# Mutational analysis of a nanobody designed against BluR

Target, the HTH-type transcriptional repressor BluR: MSGGERPRKSEQAFRTIGEVAEELGVAPHVLRFWETRFPQLRPLKRSGGRRYYRPEDVQLLREIRTLLYEEGFTIEGAKKHLKERRALARTEAAPAPDAASPHRQALLEEARRLRGLAAELRALLAAH

Starting nanobody (VHH): QGQLVESGGGLVQPGGSLRLSCADAGDISTITLQAWYRQAPGKERELVARITRSGRISYADFVKGRFTISRDNAKSTLYLQMNSLKPEDTAMYYCARRSPSPDGVEPKEYWGQGTRVTVSA

Here is the predicted structure of the unmutated complex.
Amino acid sequence: MSGGERPRKSEQAFRTIGEVAEELGVAPHVLRFWETRFPQLRPLKRSGGRRYYRPEDVQLLREIRTLLYEEGFTIEGAKKHLKERRALARTEAAPAPDAASPHRQALLEEARRLRGLAAELRALLAAH
Amino acid sequence: QGQLVESGGGLVQPGGSLRLSCADAGDISTITLQAWYRQAPGKERELVARITRSGRISYADFVKGRFTISRDNAKSTLYLQMNSLKPEDTAMYYCARRSPSPDGVEPKEYWGQGTRVTVSA
């Protein structure tokens, strides 16, 4: 039993692709596919080609799983959602937003479209 | 596979009500999103209401509290209760669901054939 003041390796540990796949309940090839679709993911490749994920990549993978499997996003919708959240965090750090800013308008439109992003993409896909 | 079959459409007077049902033969454990869409003649298909796997519900602005989406997972059925119907609600109504593809990498959408709702003035 360890005391609460000692550092824990798991907070700082890189995770192998197999460890993350097991945690998220997905096959490793699904994680590799997400790497091709989500440019924010920056896996490390070691000697011998084994993939590792940084703690921040693991958190992003958890969020991607939630968006796709629990919230019904398409991959394109999840990409836009993550961009919007990052832009919103940057906007909230700014003290005075520009009135009628085109980028602020785009962010607000993305928030409204988040409700229908997957639906719009689904409608386009279903028409085929 | 997954077939979706809508029912409950018909002709109704303005101010009337209809309850649409969508029977879904797909594997319910894989469903990530369920939705109702509509398409009026000459218009593009538009979202009416959606419910996520987590139970989060959203509606199009034109619904304005008149419609309610719900589901019964034990019966694999999605519902749309439509109240205070207006002539502009006249459309073909479709149910849809999203599930992961068999290989787990691409989401797939499954659609019903639609049920017609006519609100005569």

The site centers on target residues Y69, E70 and E71, at the end of a helix, and G72 in the loop that follows. Beside them lies a second helical patch, formed by H29, V30 and F33. Residues are numbered sequentially along each chain, without an antibody numbering scheme.

In the nanobody, T32 of CDR1 rests against target Y69, while T52, R53, S54 and R56 of CDR2 engage the target's acidic pair, E70 and E71. In CDR3, R98 hydrogen-bonds to the backbone of target G72, and V105 covers target V30 and F33.

All structures here are models, and each mutation's effect on binding is computed rather than measured. Every mutant is made from, and compared with, the best design so far, called the parent sequence.

## 1. L33D/R50Y

The double mutation L33D/R50Y is predicted to destabilize the complex severely. In the parent sequence, L33 of CDR1 grazes target G72, and R50 of CDR2 grazes target E71. The mutant cannot be placed reliably on the target. Adding a carboxylate and removing a positive charge may be unfavorable beside an acidic surface, but this pair does not separate the two effects.

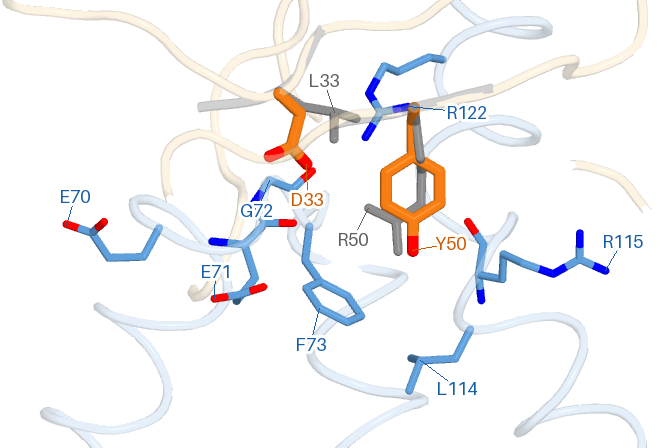
L33D/R50Y is overlaid on the parent pose, with old side chains gray, new ones orange and target residues, including E71 and G72, blue. Dashes in these pictures mark polar contacts in a single prediction; the text goes by what most predictions agree on, which may be fewer bonds.

## 2. R53S/R98F

A large destabilization is predicted for R53S/R98F. Nanobody R53 originally lies against target Y69 and E70, forming a salt bridge and a backbone hydrogen bond with the latter, while nanobody R98 bonds to target G72. Serine cannot supply the charge, and the phenylalanine ring has no hydrogen-bond donor. Either loss could explain why no dependable binding mode emerges.

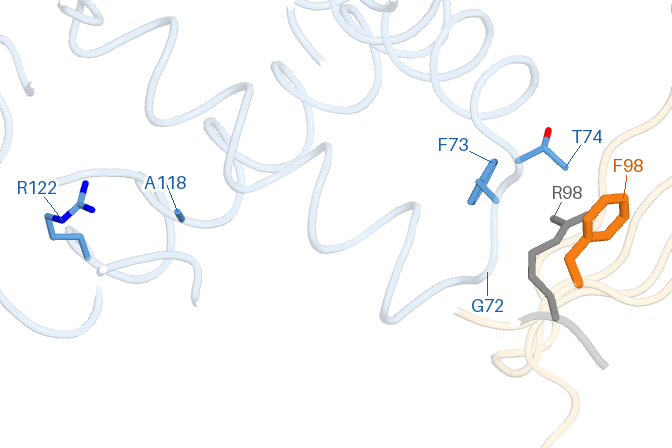
R98F is shown with target G72, F73 and T74.

## 3. R53K/S54D

With R53K/S54D, the modelled complex is strongly destabilized. In the parent sequence, both CDR2 residues make backbone hydrogen bonds with target E70, and S54 also bonds to target E71. The mutant's contacts are uncertain. Lysine preserves the charge at position 53, though not arginine's geometry, and aspartate at 54 may be repelled by the two target glutamates.

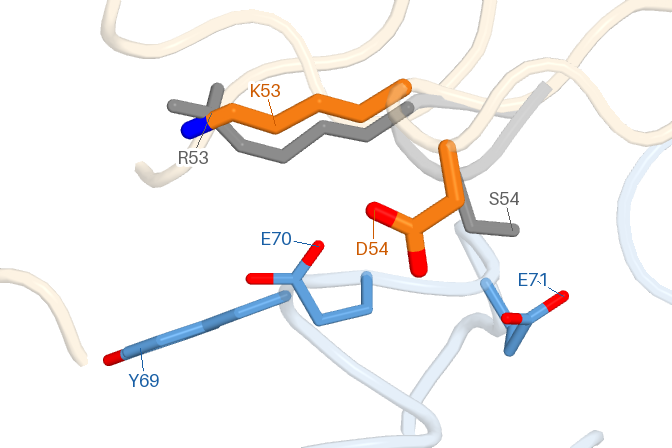
R53K/S54D is overlaid on the parent pose beside target Y69, E70 and E71.

## 4. R53W/S54Y

Placing aromatic residues at the same positions, R53W/S54Y, is expected to destabilize the complex greatly. Tryptophan cannot form the salt bridge to target E70, and two bulky rings may crowd a loop that approaches the target backbone closely. Without a trustworthy model of the mutant complex, this remains an inference.

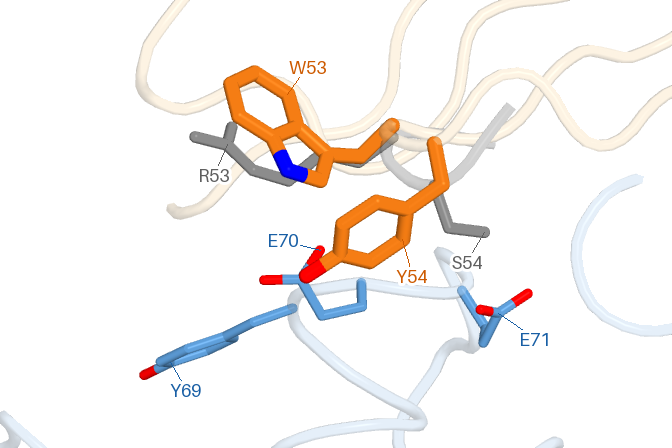
R53W/S54Y is superimposed on the parent pose near target Y69, E70 and E71.

## 5. R53A/R98L

R53A/R98L sharply destabilizes the predicted complex. Nonpolar side chains can reproduce neither the salt bridge to target E70 nor the side-chain hydrogen bond to target G72, and the nanobody has no well-defined position. As in mutant 2, the cost cannot be divided between the arginines. The starting design remains the parent sequence.

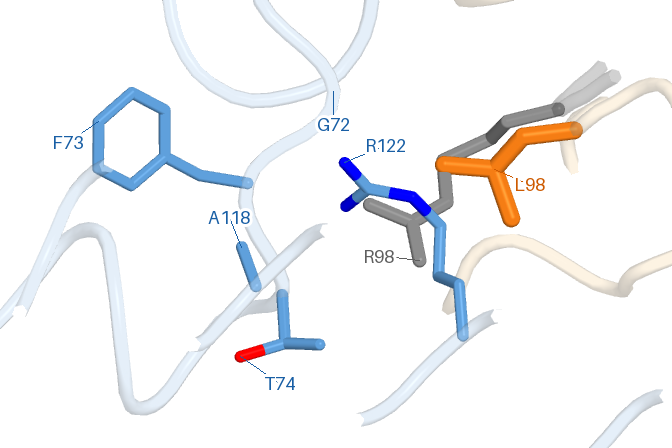
R98L appears with target G72, F73 and T74.

## 6. R50Y/P100L

The double mutation R50Y/P100L is predicted to stabilize the complex. Nanobody R50 only brushes target E71, whereas Y50 lies against target L124. In CDR3, L100 turns proline's marginal contact with target Y69 into close packing. The nanobody also shifts, bringing its L33 against target G72.

Improved nonpolar packing is a plausible cause, although neither mutation can be credited alone. Since R50Y is tolerated here, L33D becomes the likelier culprit in mutant 1. Both R50Y and P100L enter the parent sequence.

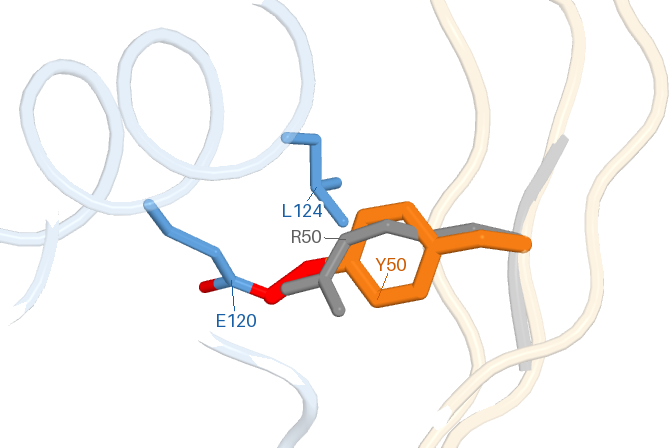
R50Y is shown with target E120 and L124, with the previous nanobody overlaid on the mutant pose.

## 7. T32K

T32K, in CDR1, is computed to destabilize the complex. Lysine contacts target Y69, as threonine does, so the differences lie elsewhere. CDR3 gains contacts with target W34, L68 and I75, but nanobody R53 and S54 lose their backbone hydrogen bonds to target E70. The loosening of CDR2 appears to outweigh the gains, and T32 is retained.

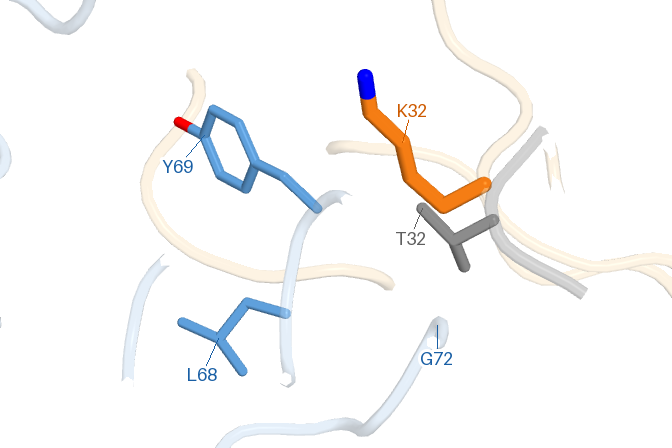
T32K is drawn beside target L68, Y69 and G72.

## 8. R98A

For R98A, the prediction is a heavily destabilized complex. In the current parent sequence, R98 donates a hydrogen bond to the backbone of target G72 and leans on target T74. Alanine is probably too short for either contact, and the mutant cannot be positioned with confidence. This single mutation indicates that R98 matters even when nanobody R53 is intact.

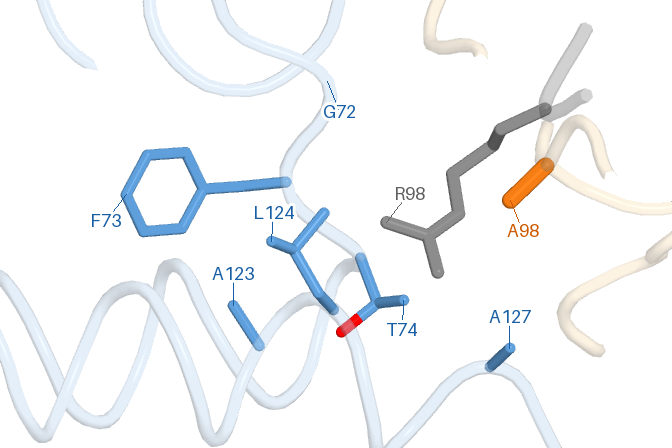
R98A is overlaid on the parent pose near target G72, F73 and T74.

## 9. R98I

R98I is likewise predicted to destabilize the complex severely, leaving no reliable bound structure. Isoleucine offers more nonpolar surface than alanine, but its side chain still cannot bond to target G72. Together with the alanine, leucine and phenylalanine mutants, this suggests that position 98 needs arginine's reach and polar tip.

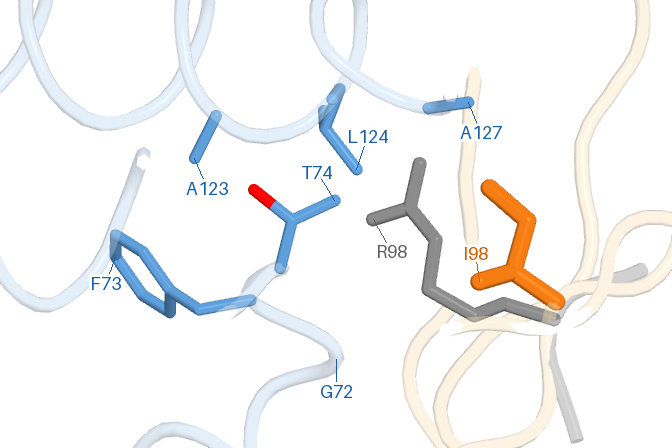
R98I is superimposed on the parent pose beside target G72, F73 and T74.

## 10. V105L

The CDR3 mutation V105L stabilizes the modelled complex. Valine contacts target V30 and F33; leucine keeps both and also reaches target H29. One additional carbon seems to let the side chain cover this largely hydrophobic helix face more fully. V105L is carried forward.

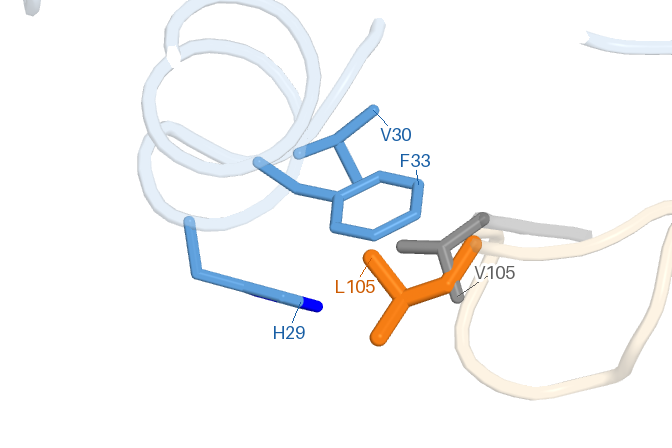
V105L is shown with target H29, V30 and F33.

## 11. L33N

L33N is expected to destabilize the complex greatly. Asparagine still meets target G72, but the nanobody shifts. Its R53 loses the salt bridge to target E70, while its G104 gains a backbone hydrogen bond to target Y69. Because asparagine is close to leucine in size, polarity is the likelier problem: burying an amide is costly without hydrogen-bond partners. L33 stays.

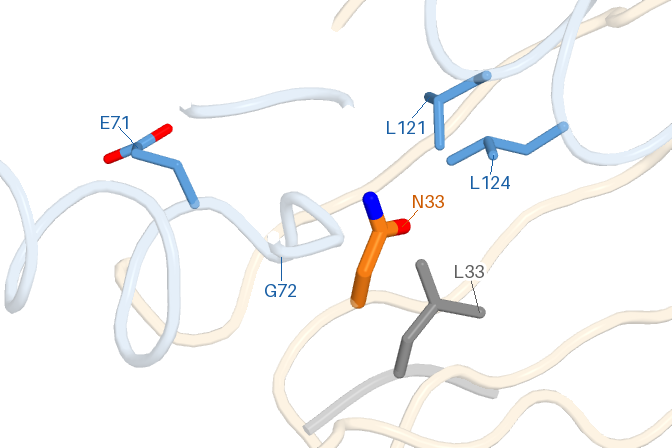
L33N appears among target E71, G72, L121 and L124.

## 12. G104M

A large stabilization is predicted for G104M. Like glycine, methionine makes only glancing contact with target V30 and Y69, so its own contacts do not explain the result.

Its CDR3 neighbors do change. L100 reaches target L68, and the backbones of S101 and P102 form hydrogen bonds with target Y69 and A27, respectively. Replacing a flexible glycine may favor a loop shape that fits the site better. The gain comes despite loss of the salt bridge between nanobody R53 and target E70. G104M joins the parent sequence.

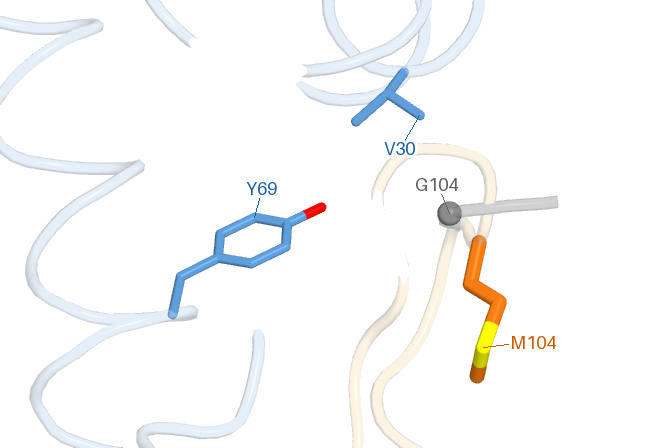
G104M is drawn with target V30 and Y69.

## 13. T32V

T32V strongly destabilizes the computed complex. Valine keeps threonine's contact with target Y69 and adds target G72, but the nanobody moves. Its M104 and L105 gain backbone hydrogen bonds, while S54 loses packing against target E70, L100 leaves target L68, and S101 loses its bond to target Y69. Valine nearly matches threonine in shape, so the hydroxyl may help set the binding geometry. The mutation is not kept.

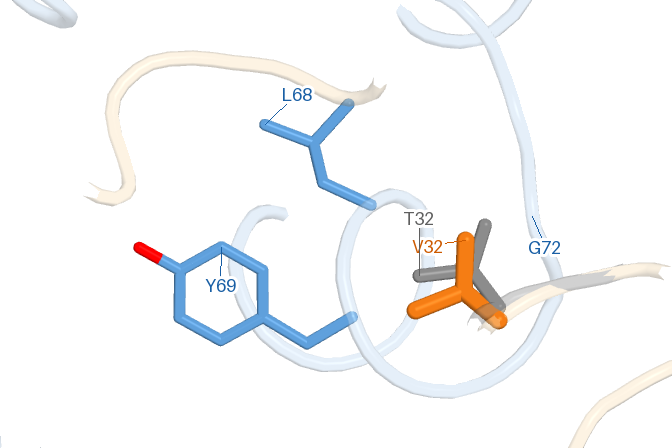
T32V is shown near target L68, Y69 and G72, with the parent nanobody overlaid on the mutant pose.

## 14. T32W

With T32W, the complex is again predicted to be severely destabilized. Threonine sits against target Y69, where a large indole ring may not fit, and the mutant yields no credible binding mode. Lysine, valine and tryptophan all fall short, suggesting that position 32 needs both compactness and a hydroxyl group.

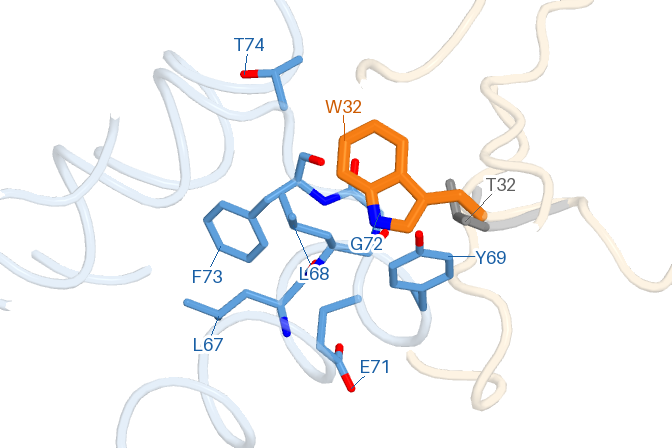
T32W is overlaid on the parent pose among target residues including L68, Y69 and G72.

## 15. Y50R

The reversion Y50R leaves predicted stability about the same. Nanobody Y50 hydrogen-bonds to target E120 and rests on target L124, whereas arginine makes no persistent contact. Nanobody L33 also loses its packing against target G72. The contacts do not explain why these losses cost so little. The result hints that P100L supplies the gain in mutant 6, although the background now differs. The parent sequence keeps Y50.

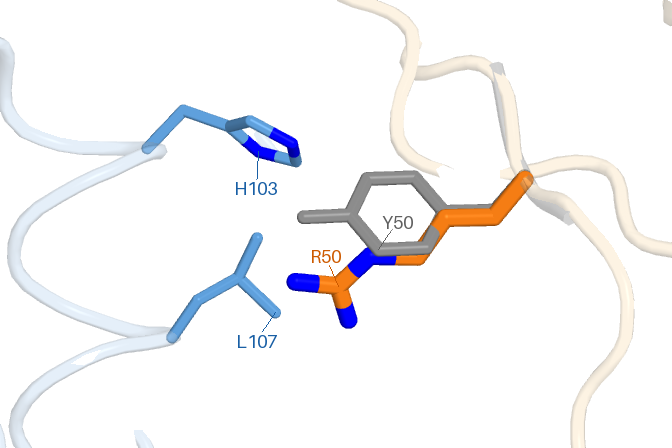
Y50R is drawn with target H103 and L107, with the parent nanobody overlaid on the mutant pose.

## 16. L33Q

L33Q is predicted to destabilize the complex by a wide margin. Leucine contacts target G72 and L124, but glutamine only skims target E71 and G72. The nanobody shifts, gaining and losing the same contacts elsewhere as in mutant 13. With the aspartate and asparagine results, this points to a need for a nonpolar side chain at position 33.

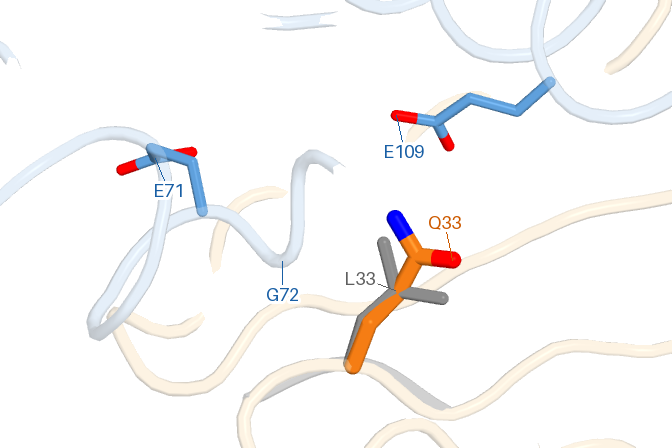
L33Q appears with target E71 and G72, with the parent nanobody overlaid on the mutant pose.

## What BluR wants from a binder

The best design in the series carries R50Y/P100L/G104M/V105L and is predicted to form a far more stable complex than the starting nanobody.

Final sequence: QGQLVESGGGLVQPGGSLRLSCADAGDISTITLQAWYRQAPGKERELVAYITRSGRISYADFVKGRFTISRDNAKSTLYLQMNSLKPEDTAMYYCARRSLSPDMLEPKEYWGQGTRVTVSA

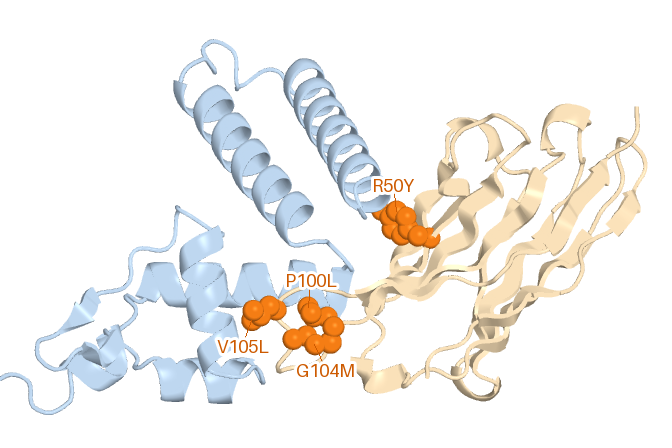
The final complex shows the target in pale blue and the nanobody in pale orange, with the R50Y/P100L/G104M/V105L side chains as orange spheres.

The predictions favor a binder that holds target E70, E71 and G72 through polar contacts. Nanobody R53 and S54 pair with the backbone of target E70, R56 forms salt bridges with target E71 and E120, and R98 bonds to target G72. Of these nanobody residues, only R98 is tested by single mutations.

Around this center, the models favor leucine at three nanobody positions: 33 against target G72 and L124, 100 against target L68 and Y69, and 105 against target H29, V30 and F33. They also prefer threonine at 32 and methionine over glycine at 104, the latter perhaps for its effect on loop shape. Position 50 accepts tyrosine or arginine.

The predictions disfavor polar residues at nanobody position 33, nonpolar residues at 98, and even a conservative replacement of T32. On the evidence of double mutants, acidic or bulky aromatic residues are also best kept out of the CDR2 segment facing the target's glutamate pair.